Scientist: The target is a bacterial ABM domain-containing protein: MSKGNVVLVVNCRIKPGKVEELMAALNANAEAARTTEPGCLQFDVLVDPEDPTRIMYYEVYRDQAAIEAHAQTAHHKTWYTVGPPMLDVRERSDFIRVAP

The starting nanobody, numbered sequentially along its chain, is: QVQLVESGGGVVQPGRSLRLSCAASGFTTTIYFVGWYRQAPGKQRELVASISVSAGPINYADSVKGRFTISRDNSKNTMYLQMNSLKPEDTAVYYCATEIGSGSRFWDYWGQGTQVTVSS

Predicted complex (target, then binder):
């Protein structure tokens, strides 16, 4: 049924004063995912050019099993430990990629 | 509509035990337990223990390993933190952390916190 890749769109508002620390942690997770997880096809980190506390990250996984594998990694557990306390808002939306 | 009820905090002497509970209710929303965080005065909020479905195995902060045990009872929609051999440095407000979802959207949701005070 669901044959397309799974996409996670995560919108965040970073707590004032935490932008540099949050972005370092997030970028470390993104880099590790892109380079060590065969099921992670894309992991982009985006920032609002007018507001450094407003960010989005865009993750593409081969399938649901790849998302579960990501959750088991040391780099995801590190992100999960430090990231959420530095955010005022974190909202995740799940999609199926139908193109490219 | 989602309610998190944290309980079990209090004032205890060093060496004693407390059990924290986080009971979740919400009739139209999926709730996933993430874990327990704590915040001592003047310090950043820190992870104590995680049990998230997406995080896989249970994880503990080094400072509490061997003394604290996280668990959940899905039939009661409740997450627990058993805190043994309490020390003054465990004094903090303890927060239940969840992820709540509706359809394909999910967001972080925190409890209001319960105070644990370990006084000599």
């Amino acid at each position: 049924m669901s044959k397309g890749n799974v996409v996670l769109v995560v919108n965040c508002r970073i707590k004032p004063g935490k932008v540099e620390e949050l972005m370092a942690a997030l970028n470390a997770n993104a880099e590790a995912a892109r380079t060590t997880e065969p099921g992670c096809l894309q992991f982009d980190v985006l920032v609002d050019p007018e507001d450094p506390t407003r960010i989005m990250y865009y993750e593409v996984y081969r399938d649901q099993a790849a998302i579960e594998a990501h959750a088991q990694t040391a780099h995801h557990k590190t992100w999960y430990t430090v990231g959420p306390p530095m955010l005022d808002v974190r909202e995740r939306s799940d999609f199926i990629r139908v193109a490219p | 509509q989602v309610q998190l009820v944290e309980s079990g905090g209090g004032v205890v002497q060093p060496g004693r035990s407390l059990r924290l509970s986080c009971a979740a209710s919400g009739f139209t929303t999926t709730i996933y337990f993430v874990g327990w965080y704590r915040q001592a005065p003047g310090k950043q909020r820190e992870l104590v223990a995680s049990i998230s479905v997406s995080a896989g195995p249970i994880n503990y902060a080094d400072s509490v390993k061997g003394r604290f045990t996280i668990s959940r009872d899905n039939s009661k929609n409740t997450m627990y933190l058993q805190m043994n051999s309490l020390k003054p440095e465990d004094t903090a407000v303890y927060y239940c952390a969840t992820e709540i979802g509706s359809g394909s959207r999910f967001w972080d949701y925190w409890g209001q916190g319960t105070q644990v005070t370990v006084s000599s």

Colleague: All structures and binding changes here are computed predictions, not measurements.

Scientist: Relative to the starting nanobody, is the A55→G variant a tighter or a looser binder?

Colleague: Looser, by prediction, so alanine stays. In CDR2, its methyl group rests against the target's Y80. Glycine removes that group and adds flexibility, either of which may matter, but the variant cannot be placed reliably on the target.

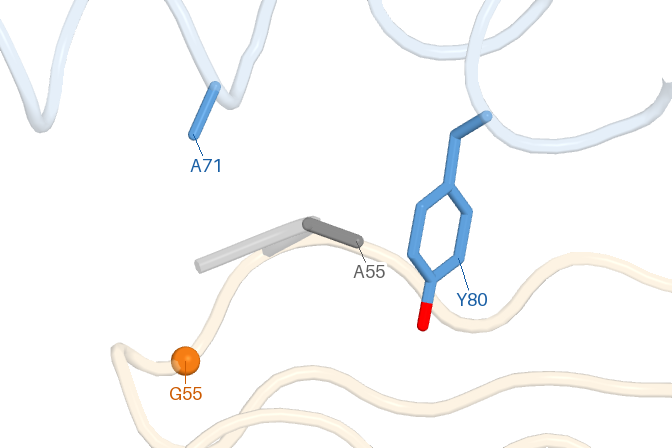
A55→G overlaid on the earlier pose, with the old side chain gray, the new residue orange and target A71 and Y80 blue. In every panel, a dashed line is a polar contact in that particular model; the description keeps to bonds found in a majority of the models.

Scientist: What do P57→L and W107→R do to affinity?

Colleague: They raise predicted affinity greatly, making this the parent sequence. Leucine keeps proline's contact with the target's Q72. In CDR3, tryptophan only lies against the target's E91, whereas arginine forms a salt bridge with it. The binder's W110 also settles onto target P84 and P85. Charge pairing plausibly helps, though the swaps come together.

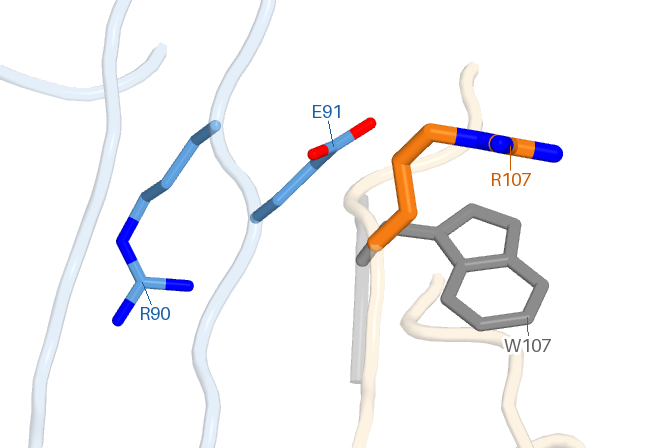
W107→R beside target R90 and E91.

Scientist: Are R105→Y and F106→Q a help, a hindrance or neither?

Colleague: A large predicted hindrance, so both are dropped. R105 only grazes the target, while tyrosine hydrogen-bonds to its E91. Glutamine keeps the backbone bond to target R92 but loses the ring's packing there. The binder's E99 also loses its salt bridge to R92, and its L57 leaves target Q72.

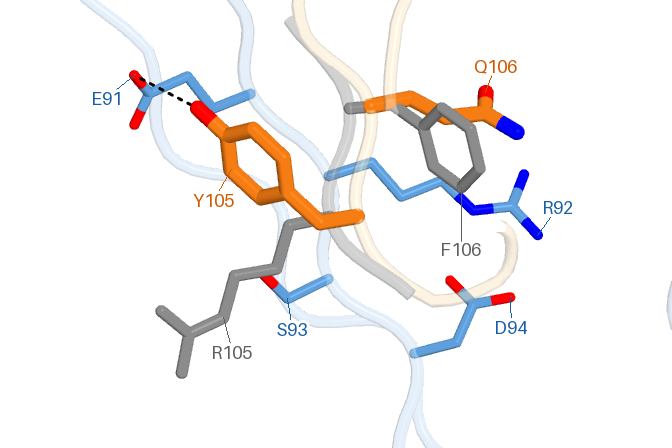
R105→Y and F106→Q along target E91, R92, S93 and D94.

Scientist: Is binding tighter or looser with E99→D and D108→E?

Colleague: Much looser in the prediction, and the parent sequence stands. Both CDR3 swaps preserve charge but alter reach. The shorter D99 bridges to target R90 but no longer R92, while the longer E108 loses its salt bridge to R90. Charge alone appears insufficient.

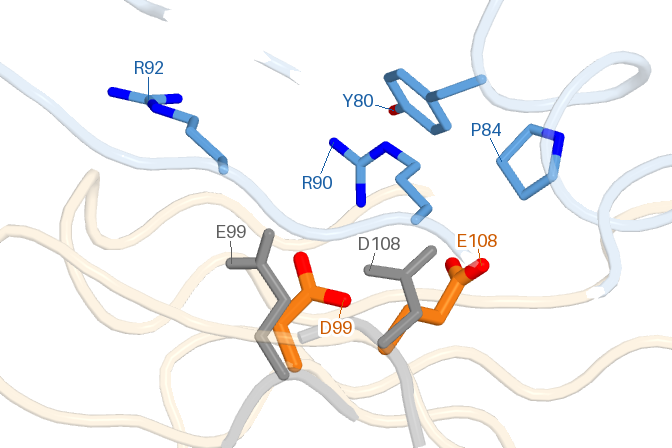
E99→D and D108→E with target Y80, P84, R90 and R92.

Scientist: Tell me what R105→Y alone does to affinity.

Colleague: It leaves predicted affinity about unchanged and is not kept. Trading a glancing contact with target R92 and S93 for packing and a hydrogen bond at E91 brings no evident gain. That points to F106→Q as the damaging half of the earlier pair.

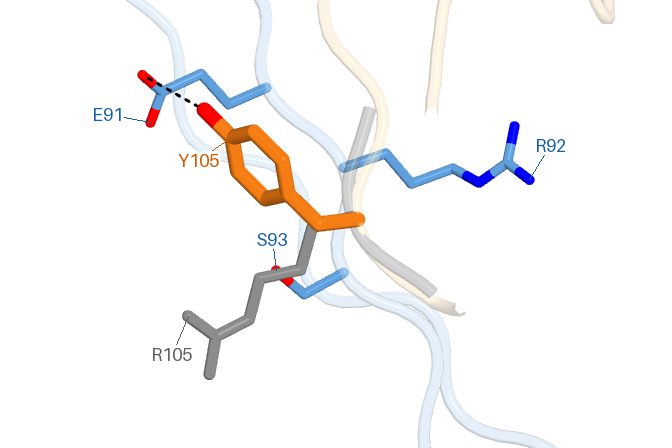
R105→Y near target E91, R92 and S93.

Scientist: What is your verdict on F106→W with D108→Q?

Colleague: A predicted hindrance, so neither stays. Tryptophan preserves phenylalanine's contacts with target R92. Glutamine hydrogen-bonds to the target's R90 and P84 backbone but cannot form aspartate's salt bridge, and the binder's E99 loses its bridge to R92. The new bonds may not repay the lost charge pairing.

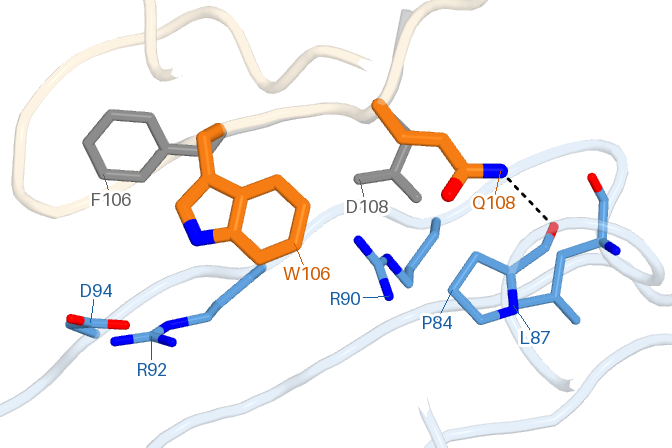
F106→W and D108→Q among target P84, R90, R92 and D94.

Scientist: Does the variant with S52→F and L57→V bind more tightly or more loosely?

Colleague: More tightly, as modelled, and it becomes the parent sequence. In CDR2, serine has no stable partner, whereas phenylalanine reaches the target's helical H76 and Y80. Valine still meets target Q72, and the binder's F33 and E99 gain contacts with Y80. An aromatic cluster could explain the gain, though neither swap is isolated.

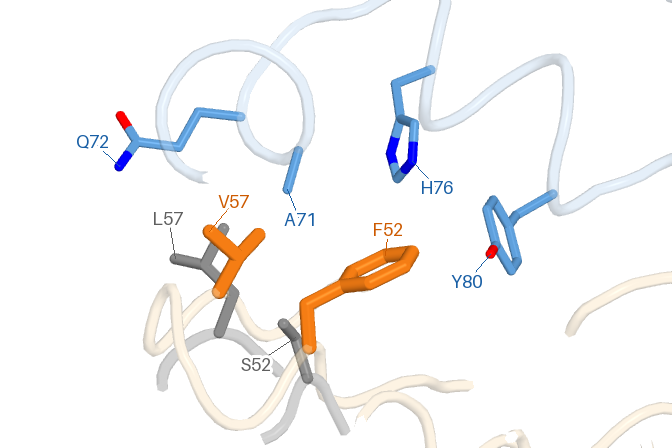
S52→F and L57→V facing target A71, Q72, H76 and Y80.

Scientist: How does Y32→E affect affinity?

Colleague: It raises computed affinity and is carried forward. This CDR1 tyrosine only brushes target I67, A71, Y80 and R92, and glutamate makes no lasting contact. The binder's V57 gains target A71, while its E99 loses a hydrogen bond to Y80. These contacts do not clearly explain the improvement.

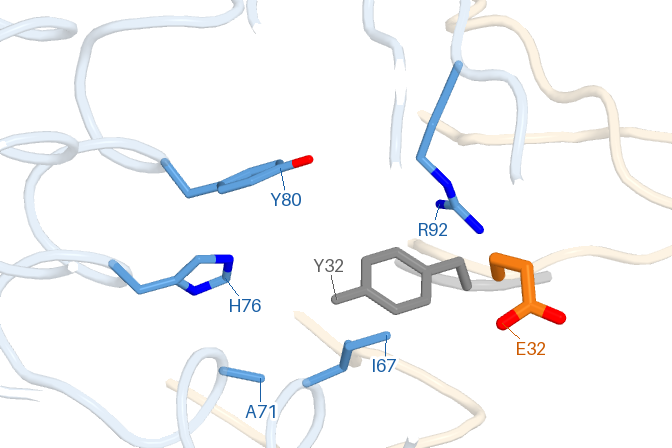
Y32→E with target I67, A71, H76, Y80 and R92.

Scientist: Do S104→R and D108→Y help or hinder?

Colleague: They hinder predicted binding severely and are discarded. Arginine retains serine's backbone bond and packing with target D94. Tyrosine lies against target P84 and R90 but gives up the R90 salt bridge, again suggesting that aspartate suits this spot.

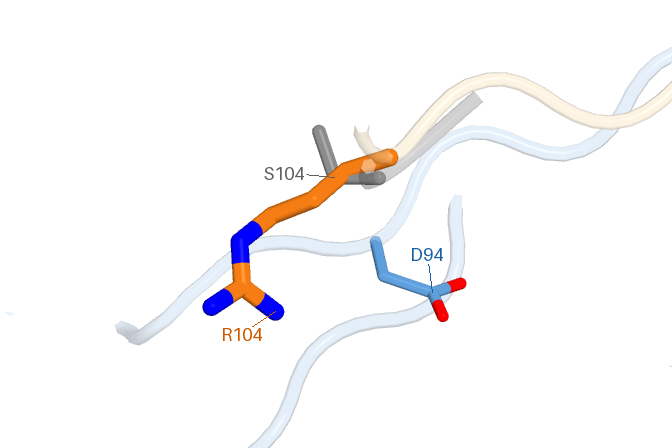
S104→R beside target D94.

Scientist: Is the variant with R105→Y and F106→Y tighter or looser?

Colleague: Neither; predicted affinity roughly matches the parent sequence, which stays. Y105 again hydrogen-bonds to target E91. Y106, unlike glutamine, preserves both packing and the backbone bond at target R92, as one might expect from a similar ring.

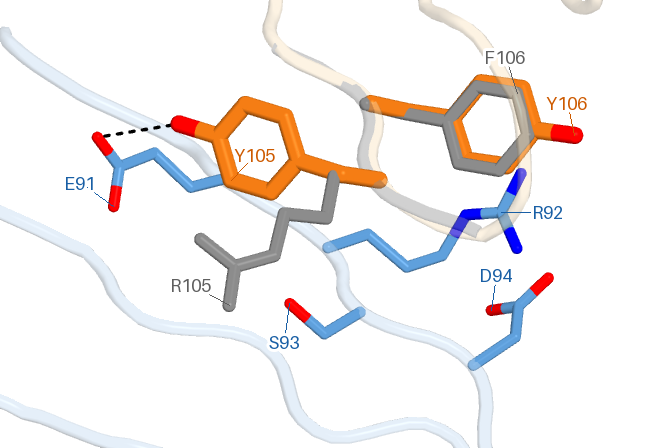
R105→Y and F106→Y along target E91, R92, S93 and D94.

Scientist: What happens to affinity with A55→I and V57→L?

Colleague: It is predicted to stay about level, so neither is adopted. The binder's residue 55 now sits against target E68, and its residue 57 against A71 and Q72, with or without the swaps. The extra bulk finds no new partners.

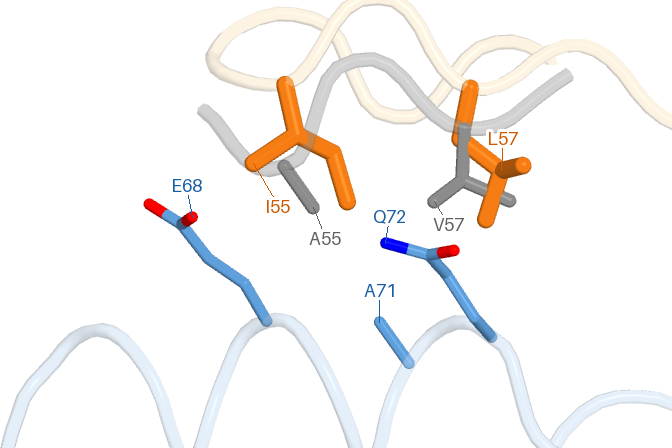
A55→I and V57→L near target E68, A71 and Q72.

Scientist: Is F106→E a help or a hindrance?

Colleague: A major hindrance in the prediction, so phenylalanine remains. Glutamate keeps the backbone bond and packing at target R92, but the binder's E99 loses its bridge to that arginine and engages target Y80. The binder's V57 also loses target A71. Perhaps a suitable ring holds R92 where E99 can reach it.

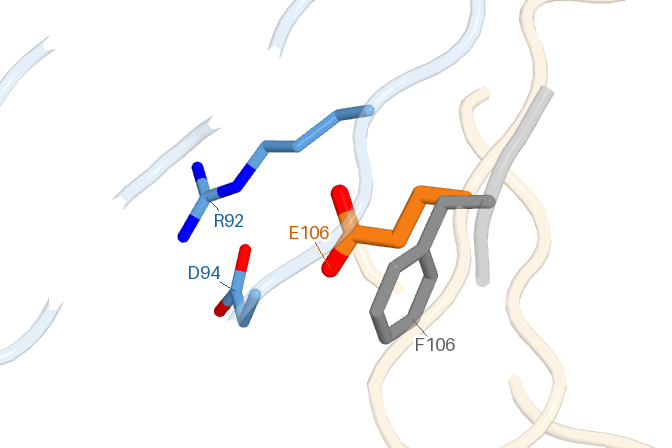
F106→E beside target R92 and D94.

Scientist: Do S104→T and F106→Y tighten or loosen binding?

Colleague: Neither appreciably, as computed, and the parent sequence holds. These conservative swaps preserve packing and backbone bonds with target D94 and R92. The binder's V57 slips from target A71 at no apparent cost.

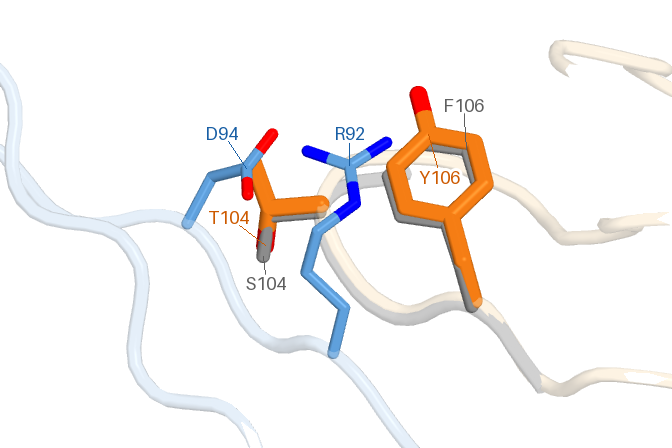
S104→T and F106→Y with target R92 and D94.

Scientist: Tell me what S104→K and R107→I do to affinity.

Colleague: They lower predicted affinity sharply and are not kept. Lysine maintains serine's contacts with target D94. Isoleucine touches target E91 but cannot pair with its charge. The binder's R105 takes over that salt bridge, apparently without compensating, although lysine may share the blame.

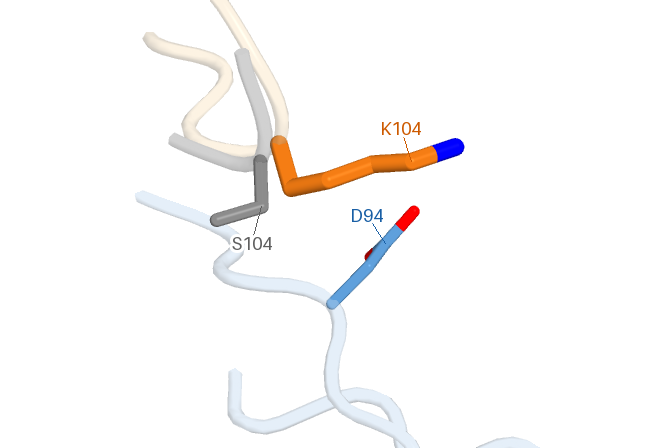
S104→K beside target D94.

Scientist: And your verdict on V57→F with R107→H?

Colleague: A hindrance to modelled binding, so both are left out. Phenylalanine covers the same target A71 and Q72 as valine. Histidine, usually uncharged, replaces the salt bridge to target E91 with a hydrogen bond, probably a poorer match for that acid.

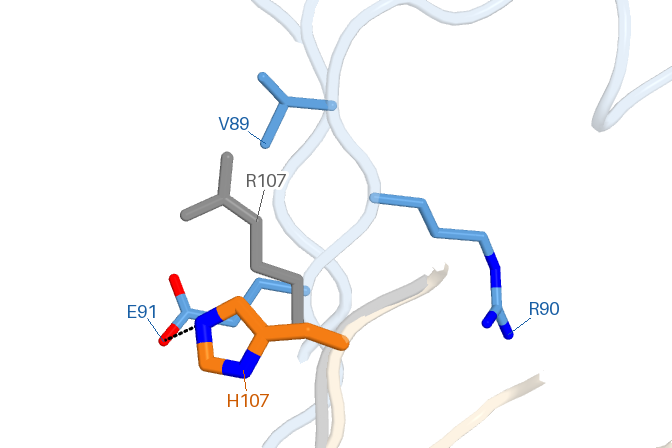
R107→H near target V89, R90 and E91.

Scientist: Is binding tighter or looser with T29→G and F106→Y?

Colleague: Tighter, by prediction, and both enter the parent sequence. Tyrosine keeps phenylalanine's contacts with target R92, while CDR1 residue 29 has no persistent contact before or after. Earlier Y106 variants make little difference, so glycine may be easing the loop's shape, but the contacts cannot settle it.

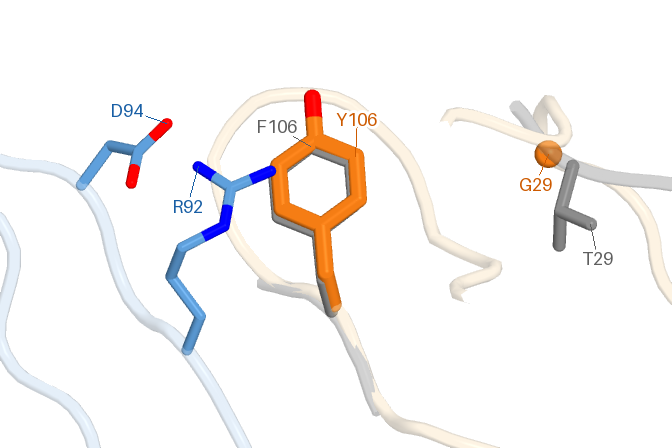
T29→G and F106→Y, shown with target R92 and D94.

Scientist: What do E99→D and S104→T do to affinity?

Colleague: They lower expected affinity, so neither is retained. Aspartate keeps both salt bridges to target R90 and R92 here, and threonine keeps the contacts with target D94. The loss is unexplained, though both variants with the shorter acid fare worse.

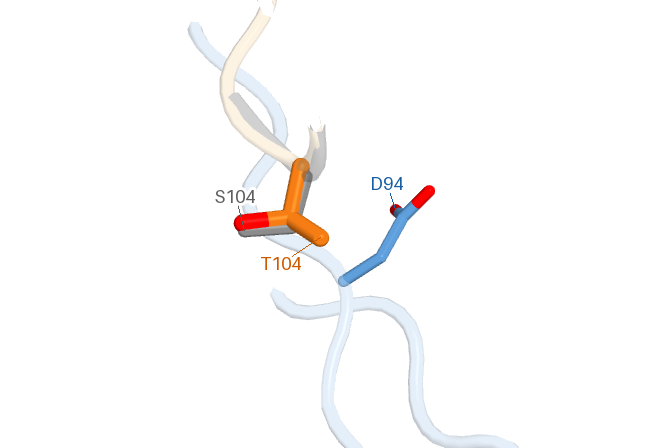
S104→T beside target D94.

Scientist: Are E99→M and R107→H a help, a hindrance or neither?

Colleague: A predicted hindrance, leaving the parent sequence in place. Methionine only skims target Y80, R90 and R92, and histidine touches target E91 without a salt bridge. Losing charge pairing at both positions is the likely cost.

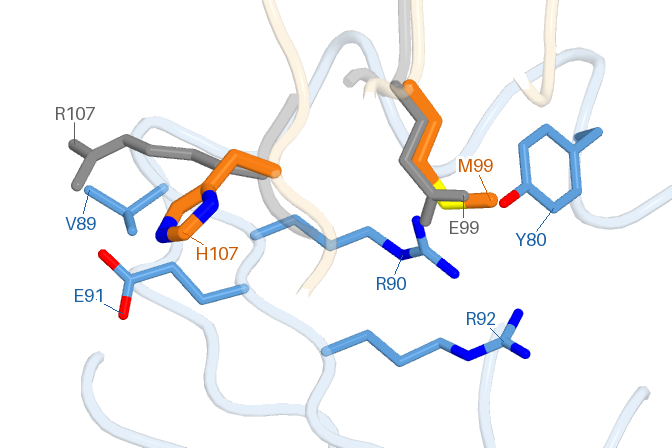
E99→M and R107→H among target Y80, R90, E91 and R92.

Scientist: Which variant is best overall?

Colleague: The one carrying T29→G, Y32→E, S52→F, P57→V, F106→Y and W107→R, predicted to bind far better than the start, with a confidently modelled interface: QVQLVESGGGVVQPGRSLRLSCAASGFTGTIEFVGWYRQAPGKQRELVASIFVSAGVINYADSVKGRFTISRDNSKNTMYLQMNSLKPEDTAVYYCATEIGSGSRYRDYWGQGTQVTVSS

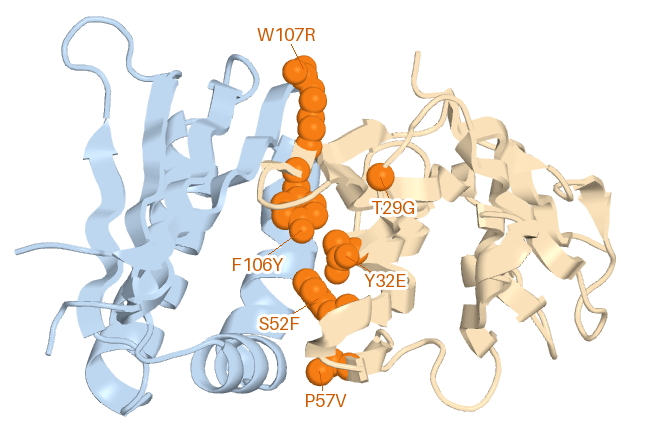
The whole final complex, with the target pale blue, the binder pale orange and side chains that differ from the start as orange spheres.

Scientist: What does this target want from a binder?

Colleague: The predictions favor a CDR3 whose backbone at 104, 106 and 108 pairs with the target's strand at D94, R92 and R90. They favor matching charges along it: glutamate at 99 for target R90 and R92, arginine at 107 for E91, and aspartate at 108 for R90. Phenylalanine or tyrosine suits 106.

Against the target's helices, they favor hydrophobic packing: the binder's F33 and F52 around target Y80, valine or leucine at 57 against A71 and Q72, and framework Y37 and W110 against P85. Binder position 105 tolerates arginine or tyrosine, and the favored G29 and E32 make no steady contact.

They argue against glycine at 55, glutamine or glutamate at 106, and variants that neutralize 99, 107 or 108 or change the length of those two acids.